# Reshaping a minibinder against a Tox-MPTase4 domain

The surface this binder covers is mostly helical, with a band of hydrophobic side chains bordered by charged residues and a few loop positions. It belongs to a Tox-MPTase4 domain-containing protein from Bacillota.

Target sequence: MKSGATIQVEGTSNRLSDTMLGKNDADPFRDIYGPGRLSHPEEWNNIIKNTQEAGVEVRILDRDIMAYAPKGSGKPGQLNIYEDASISALRHEYQHFLDDKAKGFPSLDVTYEFKSRIIMELRAYMVEIKEAERIGNKELAEHLWNNYRDERQYLLENYGPVKLD

Starting minibinder, 68 residues in three helices: MTEEDKKAFEEFKKRLEELAKKSKEEGEKEVVEIEEEIVETTEEMWRKYPFLDKVLEFSLKILEEIEQ

Computed backbone of the complex, before any changes:
Amino acid sequence: MKSGATIQVEGTSNRLSDTMLGKNDADPFRDIYGPGRLSHPEEWNNIIKNTQEAGVEVRILDRDIMAYAPKGSGKPGQLNIYEDASISALRHEYQHFLDDKAKGFPSLDVTYEFKSRIIMELRAYMVEIKEAERIGNKELAEHLWNNYRDERQYLLENYGPVKLD
Amino acid sequence: MTEEDKKAFEEFKKRLEELAKKSKEEGEKEVVEIEEEIVETTEEMWRKYPFLDKVLEFSLKILEEIEQ
Repeated sequence: MKSGATIQVEGTSNRLSDTMLGKNDADPFRDIYGPGRLSHPEEWNNIIKNTQEAGVEVRILDRDIMAYAPKGSGKPGQLNIYEDASISALRHEYQHFLDDKAKGFPSLDVTYEFKSRIIMELRAYMVEIKEAERIGNKELAEHLWNNYRDERQYLLENYGPVKLD
Repeated sequence: MTEEDKKAFEEFKKRLEELAKKSKEEGEKEVVEIEEEIVETTEEMWRKYPFLDKVLEFSLKILEEIEQ
């Protein structure tokens, strides 16, 4: 959890800061469900338990930051959890953990390769989009898709091999 | 799913499979453009038809194959 003298703060490798998407709210399910620890307490606690049991360093923060930060080299990563984020934001970061684990916690250059990142982000956003569709909220599904497109554009501009037309 | 929906989904799958096949013969720049087309085609399908989860799952499968 925290180191002796300092709190290590979030990786941003798998999701931009909740406050950094220029067009859209990064956690739009917060307005629908409220804090995930209140709306879905069993699932919230199970995700934290599952990641801790896998060796992930879990940090509960009072800052608006949600991120799973891979560590590479076969090591489970670090999960940074804003205590009042929606269950959907936690599901998103949990999917990044599941992807990292399924690949055996690969080196960071494999994880951060542009093509890998766009797939991992799409899979994580699909978890959220499927829930929005399940509850019949098409506007929310579109909001989440636009968040993915914004993140995909950011990744292309900053880490991509070529510019798209 | 209606019969119309099933036909649309099969055409969608065929289109993505064609794009994946094309990507194996292209350089890195063209592969990124193909992946963008897959994302756009996926968006068009889920906006138009009521079988979003199947569309997204198939799209992920194809994108993973292109990445491999």

At the outset, the binder's second helix runs from target Phe114 and Pro161 to Glu142 and Trp145, while its third lies along target Ile119, Leu122 and Met126. Each design below adds mutations to the baseline, meaning the best binder so far. All structures and outcomes here come from computer predictions of the interface, not from measurements.

Design 1. Glu40 to Lys reverses a charge in the binder's second helix, at a position with no steady target contact. The model rates this design less likely to bind and cannot place it with confidence. No lost contact explains the result, though repulsion from nearby target Arg149 is a possibility. Glu40 stays.

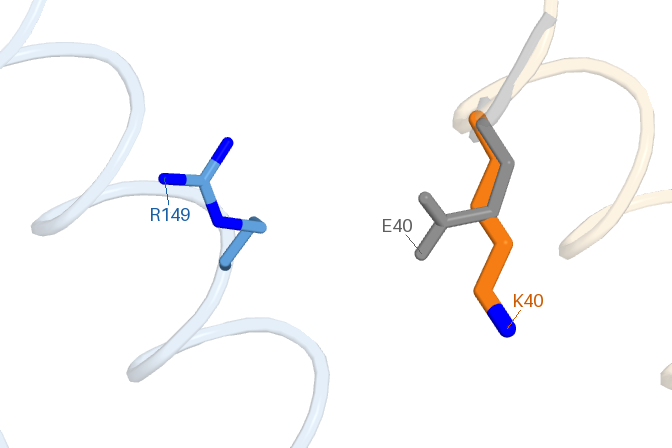
Glu40 to Lys, with the old side chain in gray, the new one in orange and target Arg149 in blue. Only one of the repeated predictions is pictured each time, with dashes for its possible hydrogen bonds; the text goes by what most predictions agree on, which may be fewer bonds.

Design 2. Glu43 to Arg reverses another second-helix charge, where the glutamate rests on target Trp145 and forms a salt bridge with Arg149. Binding is more likely by the model, and this becomes the baseline. The arginine keeps the Trp145 contact, pairs with target Glu142 and hydrogen bonds to Asn146. Those new partners seem to outweigh having a positive charge close to Arg149.

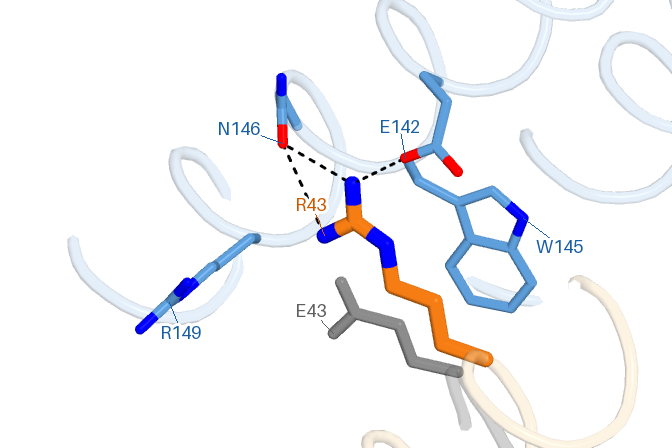
Glu43 to Arg beside target Glu142, Trp145, Asn146 and Arg149.

Design 3. Val32 to Tyr and Arg47 to Glu alter opposite ends of the second helix. The valine sits against target Leu156 and Pro161, and the arginine pairs with target Glu142. The model finds the design far less likely to bind, with no dependable placement. Tyrosine may be too bulky, and glutamate may repel Glu142, but either could be responsible. Neither is kept.

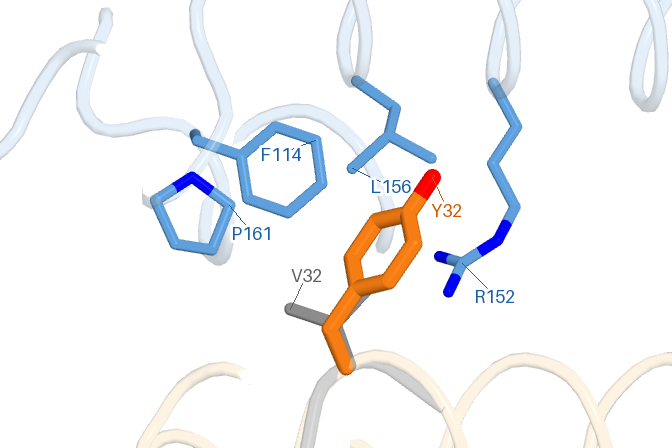
Val32 to Tyr, overlaid on the earlier pose, with target Phe114, Arg152, Leu156 and Pro161.

Design 4. Leu56 to Lys and Glu64 to Val both fall in the third helix. The leucine touches target Met126, Lys130 and Trp145, while the glutamate meets target Ile119 and pairs with Arg123. Predicted binding becomes much less likely, and the pair is dropped. The complex is uncertain, but plausible costs are a charge in a largely greasy patch and a missing salt bridge.

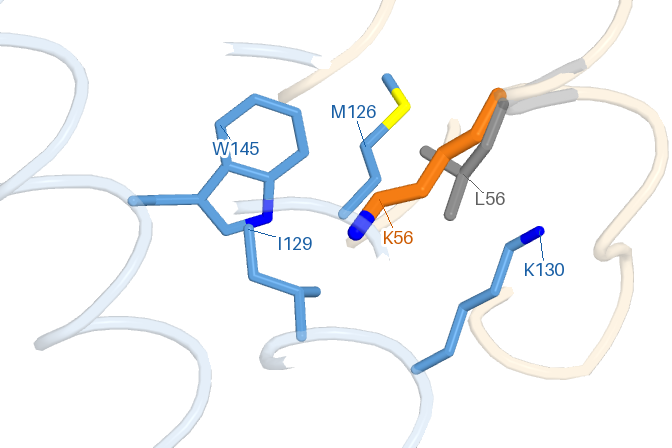
Leu56 to Lys, overlaid on the earlier pose, with target Met126, Ile129, Lys130 and Trp145.

Design 5. Leu63 to Trp enlarges a third-helix side chain that leans on target Ile119. By the model, this binder is far less likely to bind, so leucine stays. No convincing pose emerges. Both side chains are hydrophobic, which suggests that the trouble lies in fitting a broad, rigid ring between the helices.

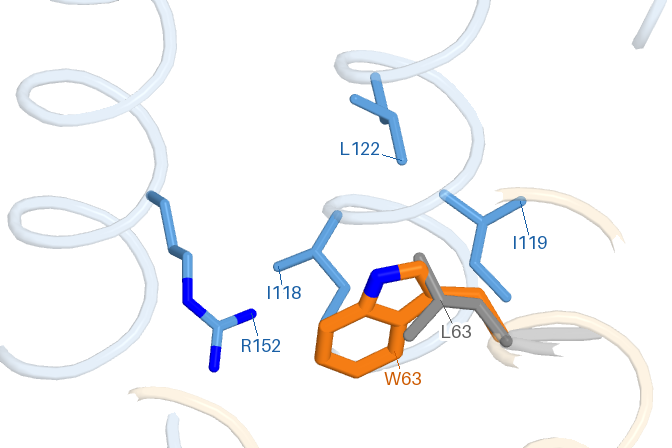
Leu63 to Trp near target Ile118, Ile119, Leu122 and Arg152.

Design 6. Ser23 to Phe in the first helix comes with Lys29 to Glu in the second. Neither original residue touches the target consistently. The model judges binding far more likely, and both mutations enter the baseline. Phe23 nestles against target Lys115, Ile118 and Ile119, with a backbone hydrogen bond to Lys115, while Glu29 meets target Pro161. Binder Glu26 and Val31 now engage Lys115 too. Covering the two isoleucines is an appealing explanation, although this design cannot divide the credit.

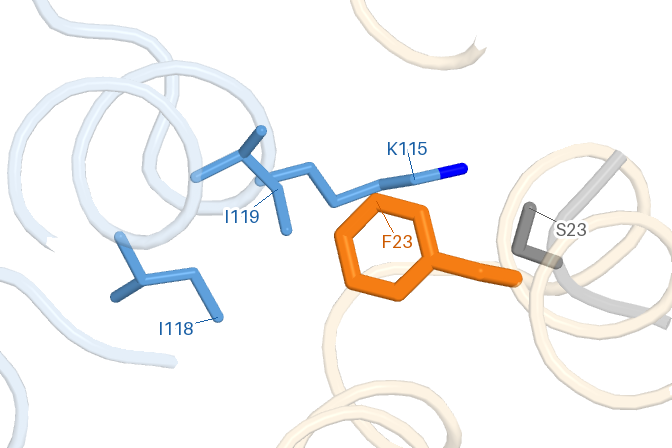
Ser23 to Phe with target Lys115, Ile118 and Ile119, the old binder overlaid on the new pose.

Design 7. Glu26 to Ala trims a binder loop residue that makes a backbone hydrogen bond to target Lys115. The modelled likelihood of binding is about the same, and the baseline keeps Glu26. Alanine makes the same bond, as expected if the main chain supplies it. That probably explains why losing the acidic side chain matters so little.

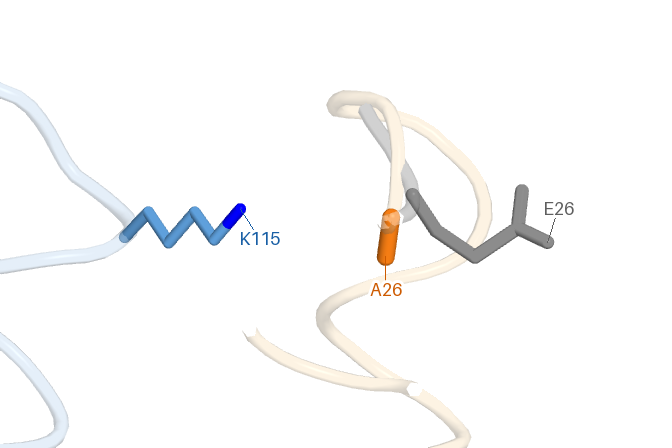
Glu26 to Ala next to target Lys115.

Design 8. Glu36 to Tyr changes a second-helix residue that only grazes target Arg152. Alongside it, Glu67 to Arg changes a third-helix residue that pairs with target Lys103 and touches Ile119. The result is far less likely to bind in the model and is set aside. Its position on the target is unresolved. Arginine would replace attraction to Lys103 with repulsion, though the added tyrosine could also interfere.

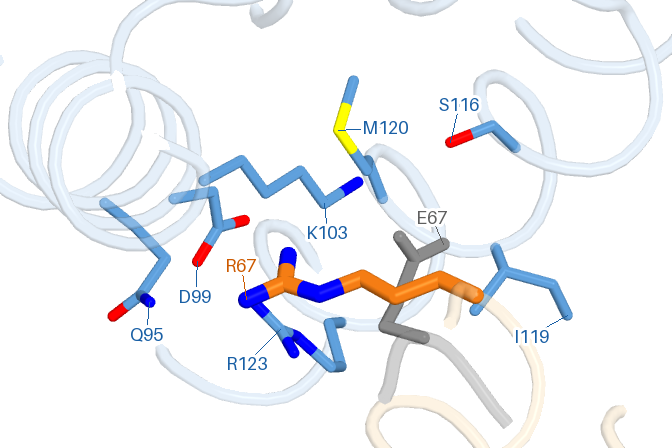
Glu67 to Arg, overlaid on the earlier pose, with target residues including Lys103, Ile119 and Arg123.

Design 9. Val32 to Asp is combined with Glu67 to Tyr. The valine now contacts target Phe114, Leu156 and Pro161, with a backbone hydrogen bond to Arg152, and the glutamate meets target Lys103 and Ile119. The predicted chance of binding falls sharply, so both are discarded. The binder shifts: Asp32 only skims target Leu156 and Lys163, Tyr67 lies on target Lys115 and Ile119, and binder Phe23 loses much of its hold. Aspartate probably suits the hydrophobic patch poorly, and the lost salt bridge may add to the cost.

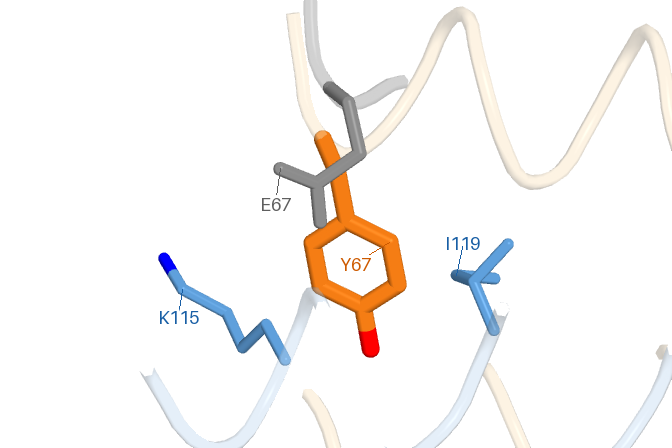
Glu67 to Tyr with target Lys115 and Ile119, the old binder overlaid on the new pose.

Design 10. Val39 to Ile and Arg43 to Pro sit a turn apart in the second helix. The valine touches target Leu122 and Trp145, and the arginine engages target Glu142, Trp145 and Asn146. According to the model, binding is much less likely, and neither mutation survives. There is no reliable complex to inspect. Proline is the stronger suspect because it removes arginine's interactions and tends to break helices.

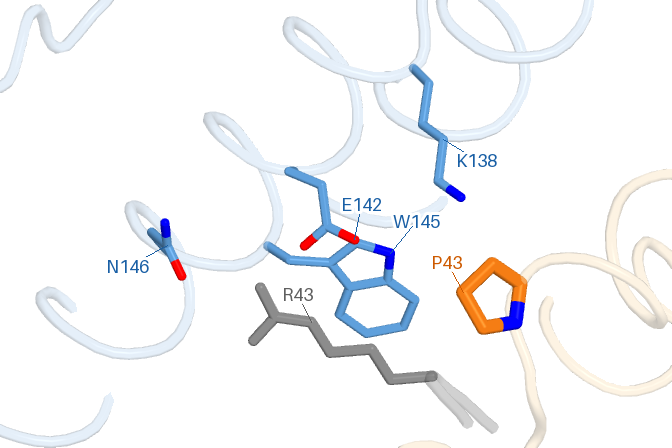
Arg43 to Pro, overlaid on the earlier pose, with target Lys138, Glu142, Trp145 and Asn146.

Design 11. Glu28 to Asp shortens an acid early in the second helix, where it touches target Lys115 and lies near the similarly charged Glu113. This design is less likely to bind by the model, so Glu28 remains. Aspartate keeps both neighbours and adds target Phe114 and Pro161. The contacts do not explain the decline, a reminder that touching more residues need not help.

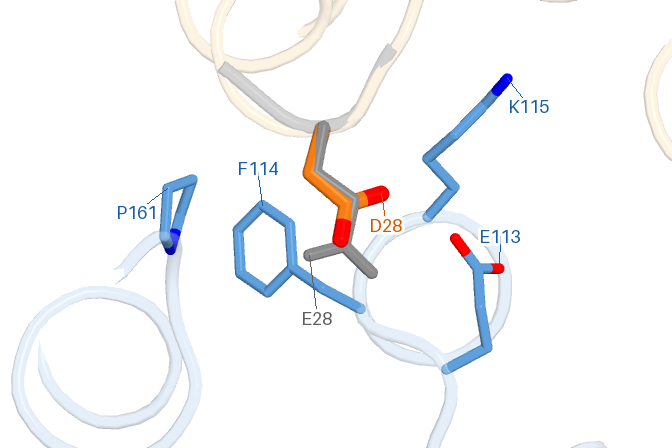
Glu28 to Asp among target Glu113, Phe114, Lys115 and Pro161.

Design 12. Arg43 to Met replaces the partner of target Glu142, Trp145 and Asn146, while Leu60 to Ser replaces a third-helix contact with target Arg123 and Met126. The model makes this pair far less likely to bind, and the baseline stands. Met43 lies against target Trp145 and Arg149 without the polar bonds, and Ser60 scarcely reaches target Met126 and Lys130. Lost charge pairing and lost hydrophobic packing may both contribute.

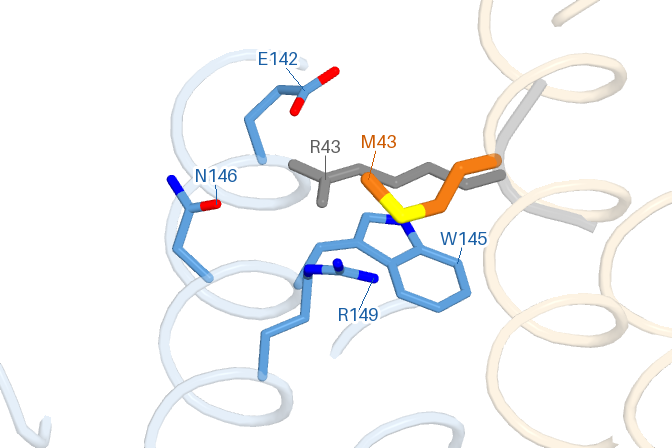
Arg43 to Met beside target Glu142, Trp145, Asn146 and Arg149.

Design 13. Phe23 to Tyr adds a hydroxyl to the ring that covers target Lys115, Ile118 and Ile119. Binding becomes far less likely in the prediction, and phenylalanine is retained. Tyrosine touches only Lys115, giving up both isoleucines and the backbone hydrogen bond. The site may have neither room nor a polar partner for the hydroxyl.

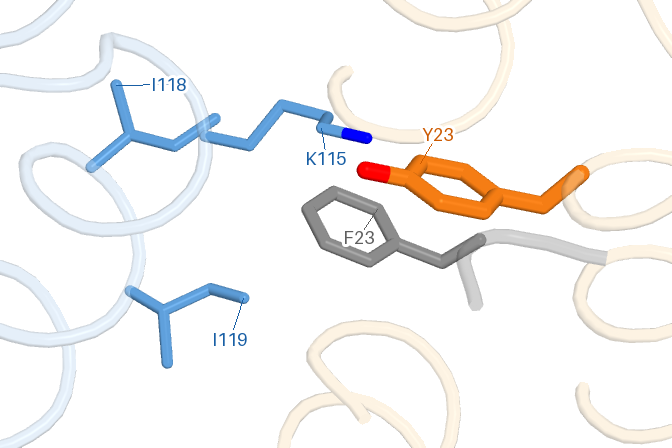
Phe23 to Tyr with target Lys115, Ile118 and Ile119.

Design 14. Leu60 to Ala shrinks the third-helix side chain resting on target Arg123 and Met126. The model considers it much less likely to bind, so Leu60 stays. Alanine only brushes Met126, and binder Leu63 loses touch with Arg123. Because alanine is comfortable in helices, missing bulk is the likely cause, which also fits the serine in design 12.

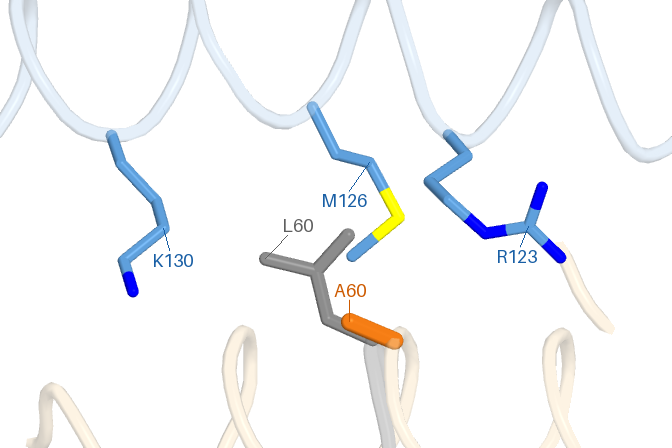
Leu60 to Ala facing target Arg123, Met126 and Lys130.

Design 15. Lys24 to Asp reverses a first-helix charge that has only glancing contact with target Lys115. The modelled chance of binding drops steeply, and the mutation is left behind. Asp24 makes no steady contact, binder Phe23 and Glu26 lose their backbone hydrogen bonds to Lys115, and Phe23 leaves target Ile118. Aspartate, a poor helix former, may disturb the local shape that presents those neighbours.

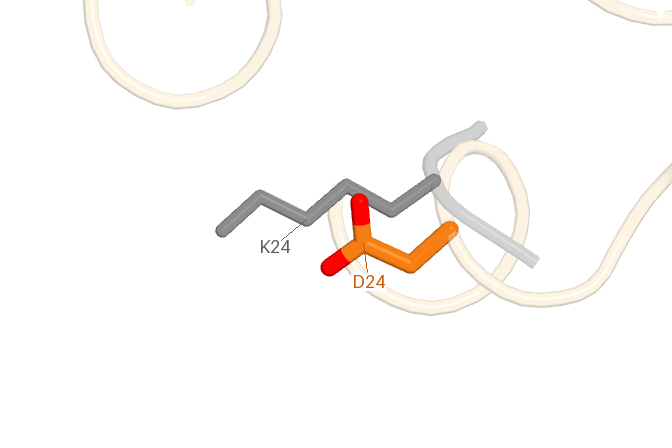
Lys24 to Asp, the old binder overlaid on the new pose, with no target residue near enough to draw.

Design 16. Lys24 to Tyr accompanies Arg43 to Gly. The lysine lies at the fringe of target Lys115, while the arginine holds target Glu142, Trp145 and Asn146. This combination is far less likely to bind, by the model, and is not carried forward. It finds no settled pose. Glycine removes the side chain and may loosen the helix, but the tyrosine's share is unknown.

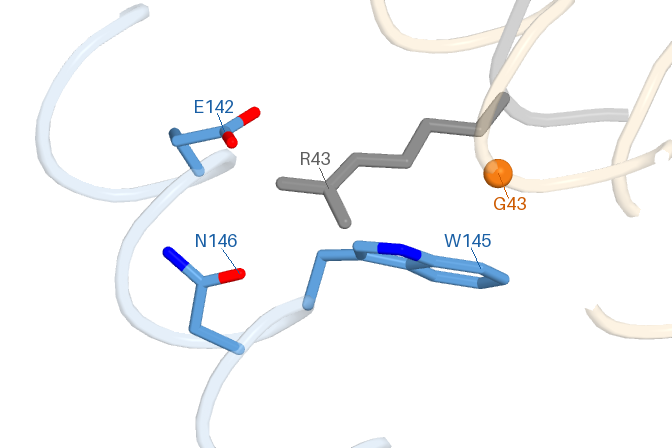
Arg43 to Gly opposite target Glu142, Trp145 and Asn146.

Design 17. Phe23 to Asn removes the ring on target Lys115, Ile118 and Ile119, and Arg43 to His changes the contact with target Glu142, Trp145 and Asn146. The model rates binding much less likely, leaving the baseline unchanged. Asn23 has no lasting target contact. His43 keeps Trp145 and hydrogen bonds to target Glu142 and Arg149, but lacks the salt bridge. Given design 13, losing the phenylalanine could account for much of the decline.

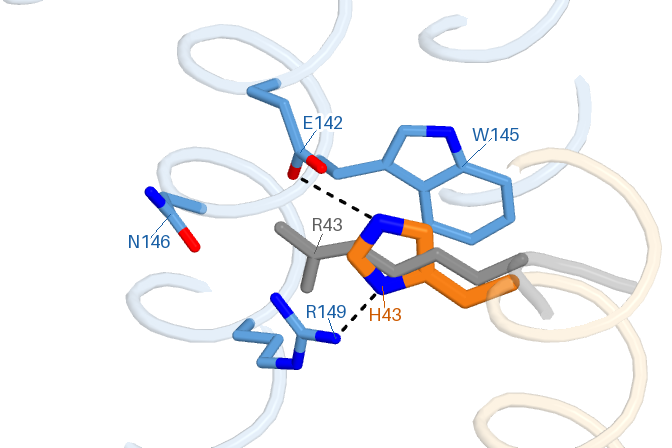
Arg43 to His beside target Glu142, Trp145, Asn146 and Arg149.

Design 18. Leu52 to Gly and Ser59 to Leu both lie in the third helix. The leucine just reaches target Glu133, and the serine rests on target Met126. By the model, this design is far more likely to bind, and it becomes the baseline. Each new residue keeps its predecessor's partner. Elsewhere, binder Glu28 gains target Phe114, and target Arg123 pairs with binder Glu67 while losing binder Leu60. Leucine may cover Met126 better than serine does, but its effect cannot be separated from the glycine's.

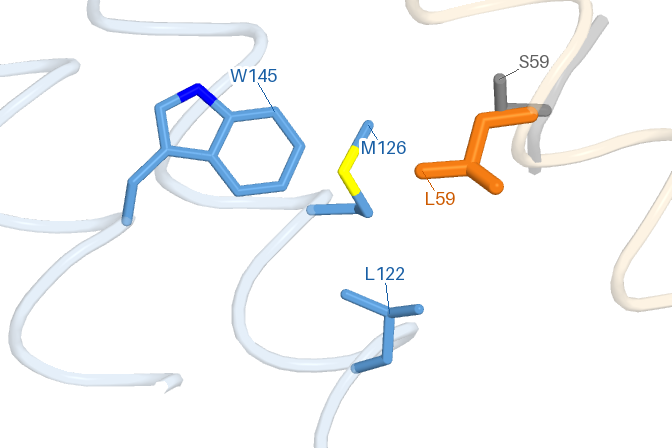
Ser59 to Leu near target Leu122, Met126 and Trp145.

Design 18 is the best overall, with a confidently modelled interface and a far higher predicted likelihood of binding than the start. It carries Ser23 to Phe, Lys29 to Glu, Glu43 to Arg, Leu52 to Gly and Ser59 to Leu.

Final sequence: MTEEDKKAFEEFKKRLEELAKKFKEEGEEEVVEIEEEIVETTREMWRKYPFGDKVLEFLLKILEEIEQ

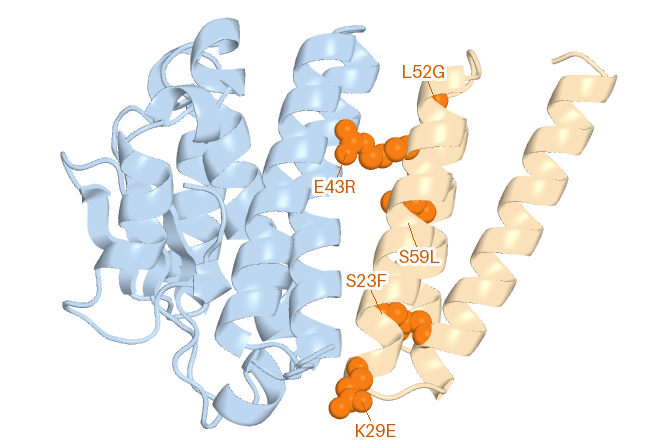
The final complex, with the target in pale blue, the binder in pale orange and side chains that differ from the start as orange spheres.

For this target, the predictions favor hydrophobic side chains of well-matched size along the greasy band. The clearest cases are binder Phe23 over target Ile118 and Ile119, Leu60 on target Met126, and Leu63 beside target Ile119 and Leu122. Binder Val32 against target Phe114, Leu156 and Pro161, and binder Leu56 and Leu59 around Met126, fit the same pattern, although their evidence comes from paired mutations.

Around that band, the predictions favor complementary charges: arginine at binder position 43, lying on target Trp145 and reaching Glu142, and glutamate at 40, which pairs with target Arg149 in the final model. Binder Arg47 near target Glu142 and binder Glu67 near target Lys103 and Arg123 also look useful, though neither is tested alone.

The changes to avoid, by the model, are a hydroxyl on the binder's Phe23, a small residue at 60, tryptophan at 63, lysine at 40 and aspartate at 24 or 28. Less directly, the results also argue against charges at the hydrophobic positions 32 and 56, and against proline or glycine at 43.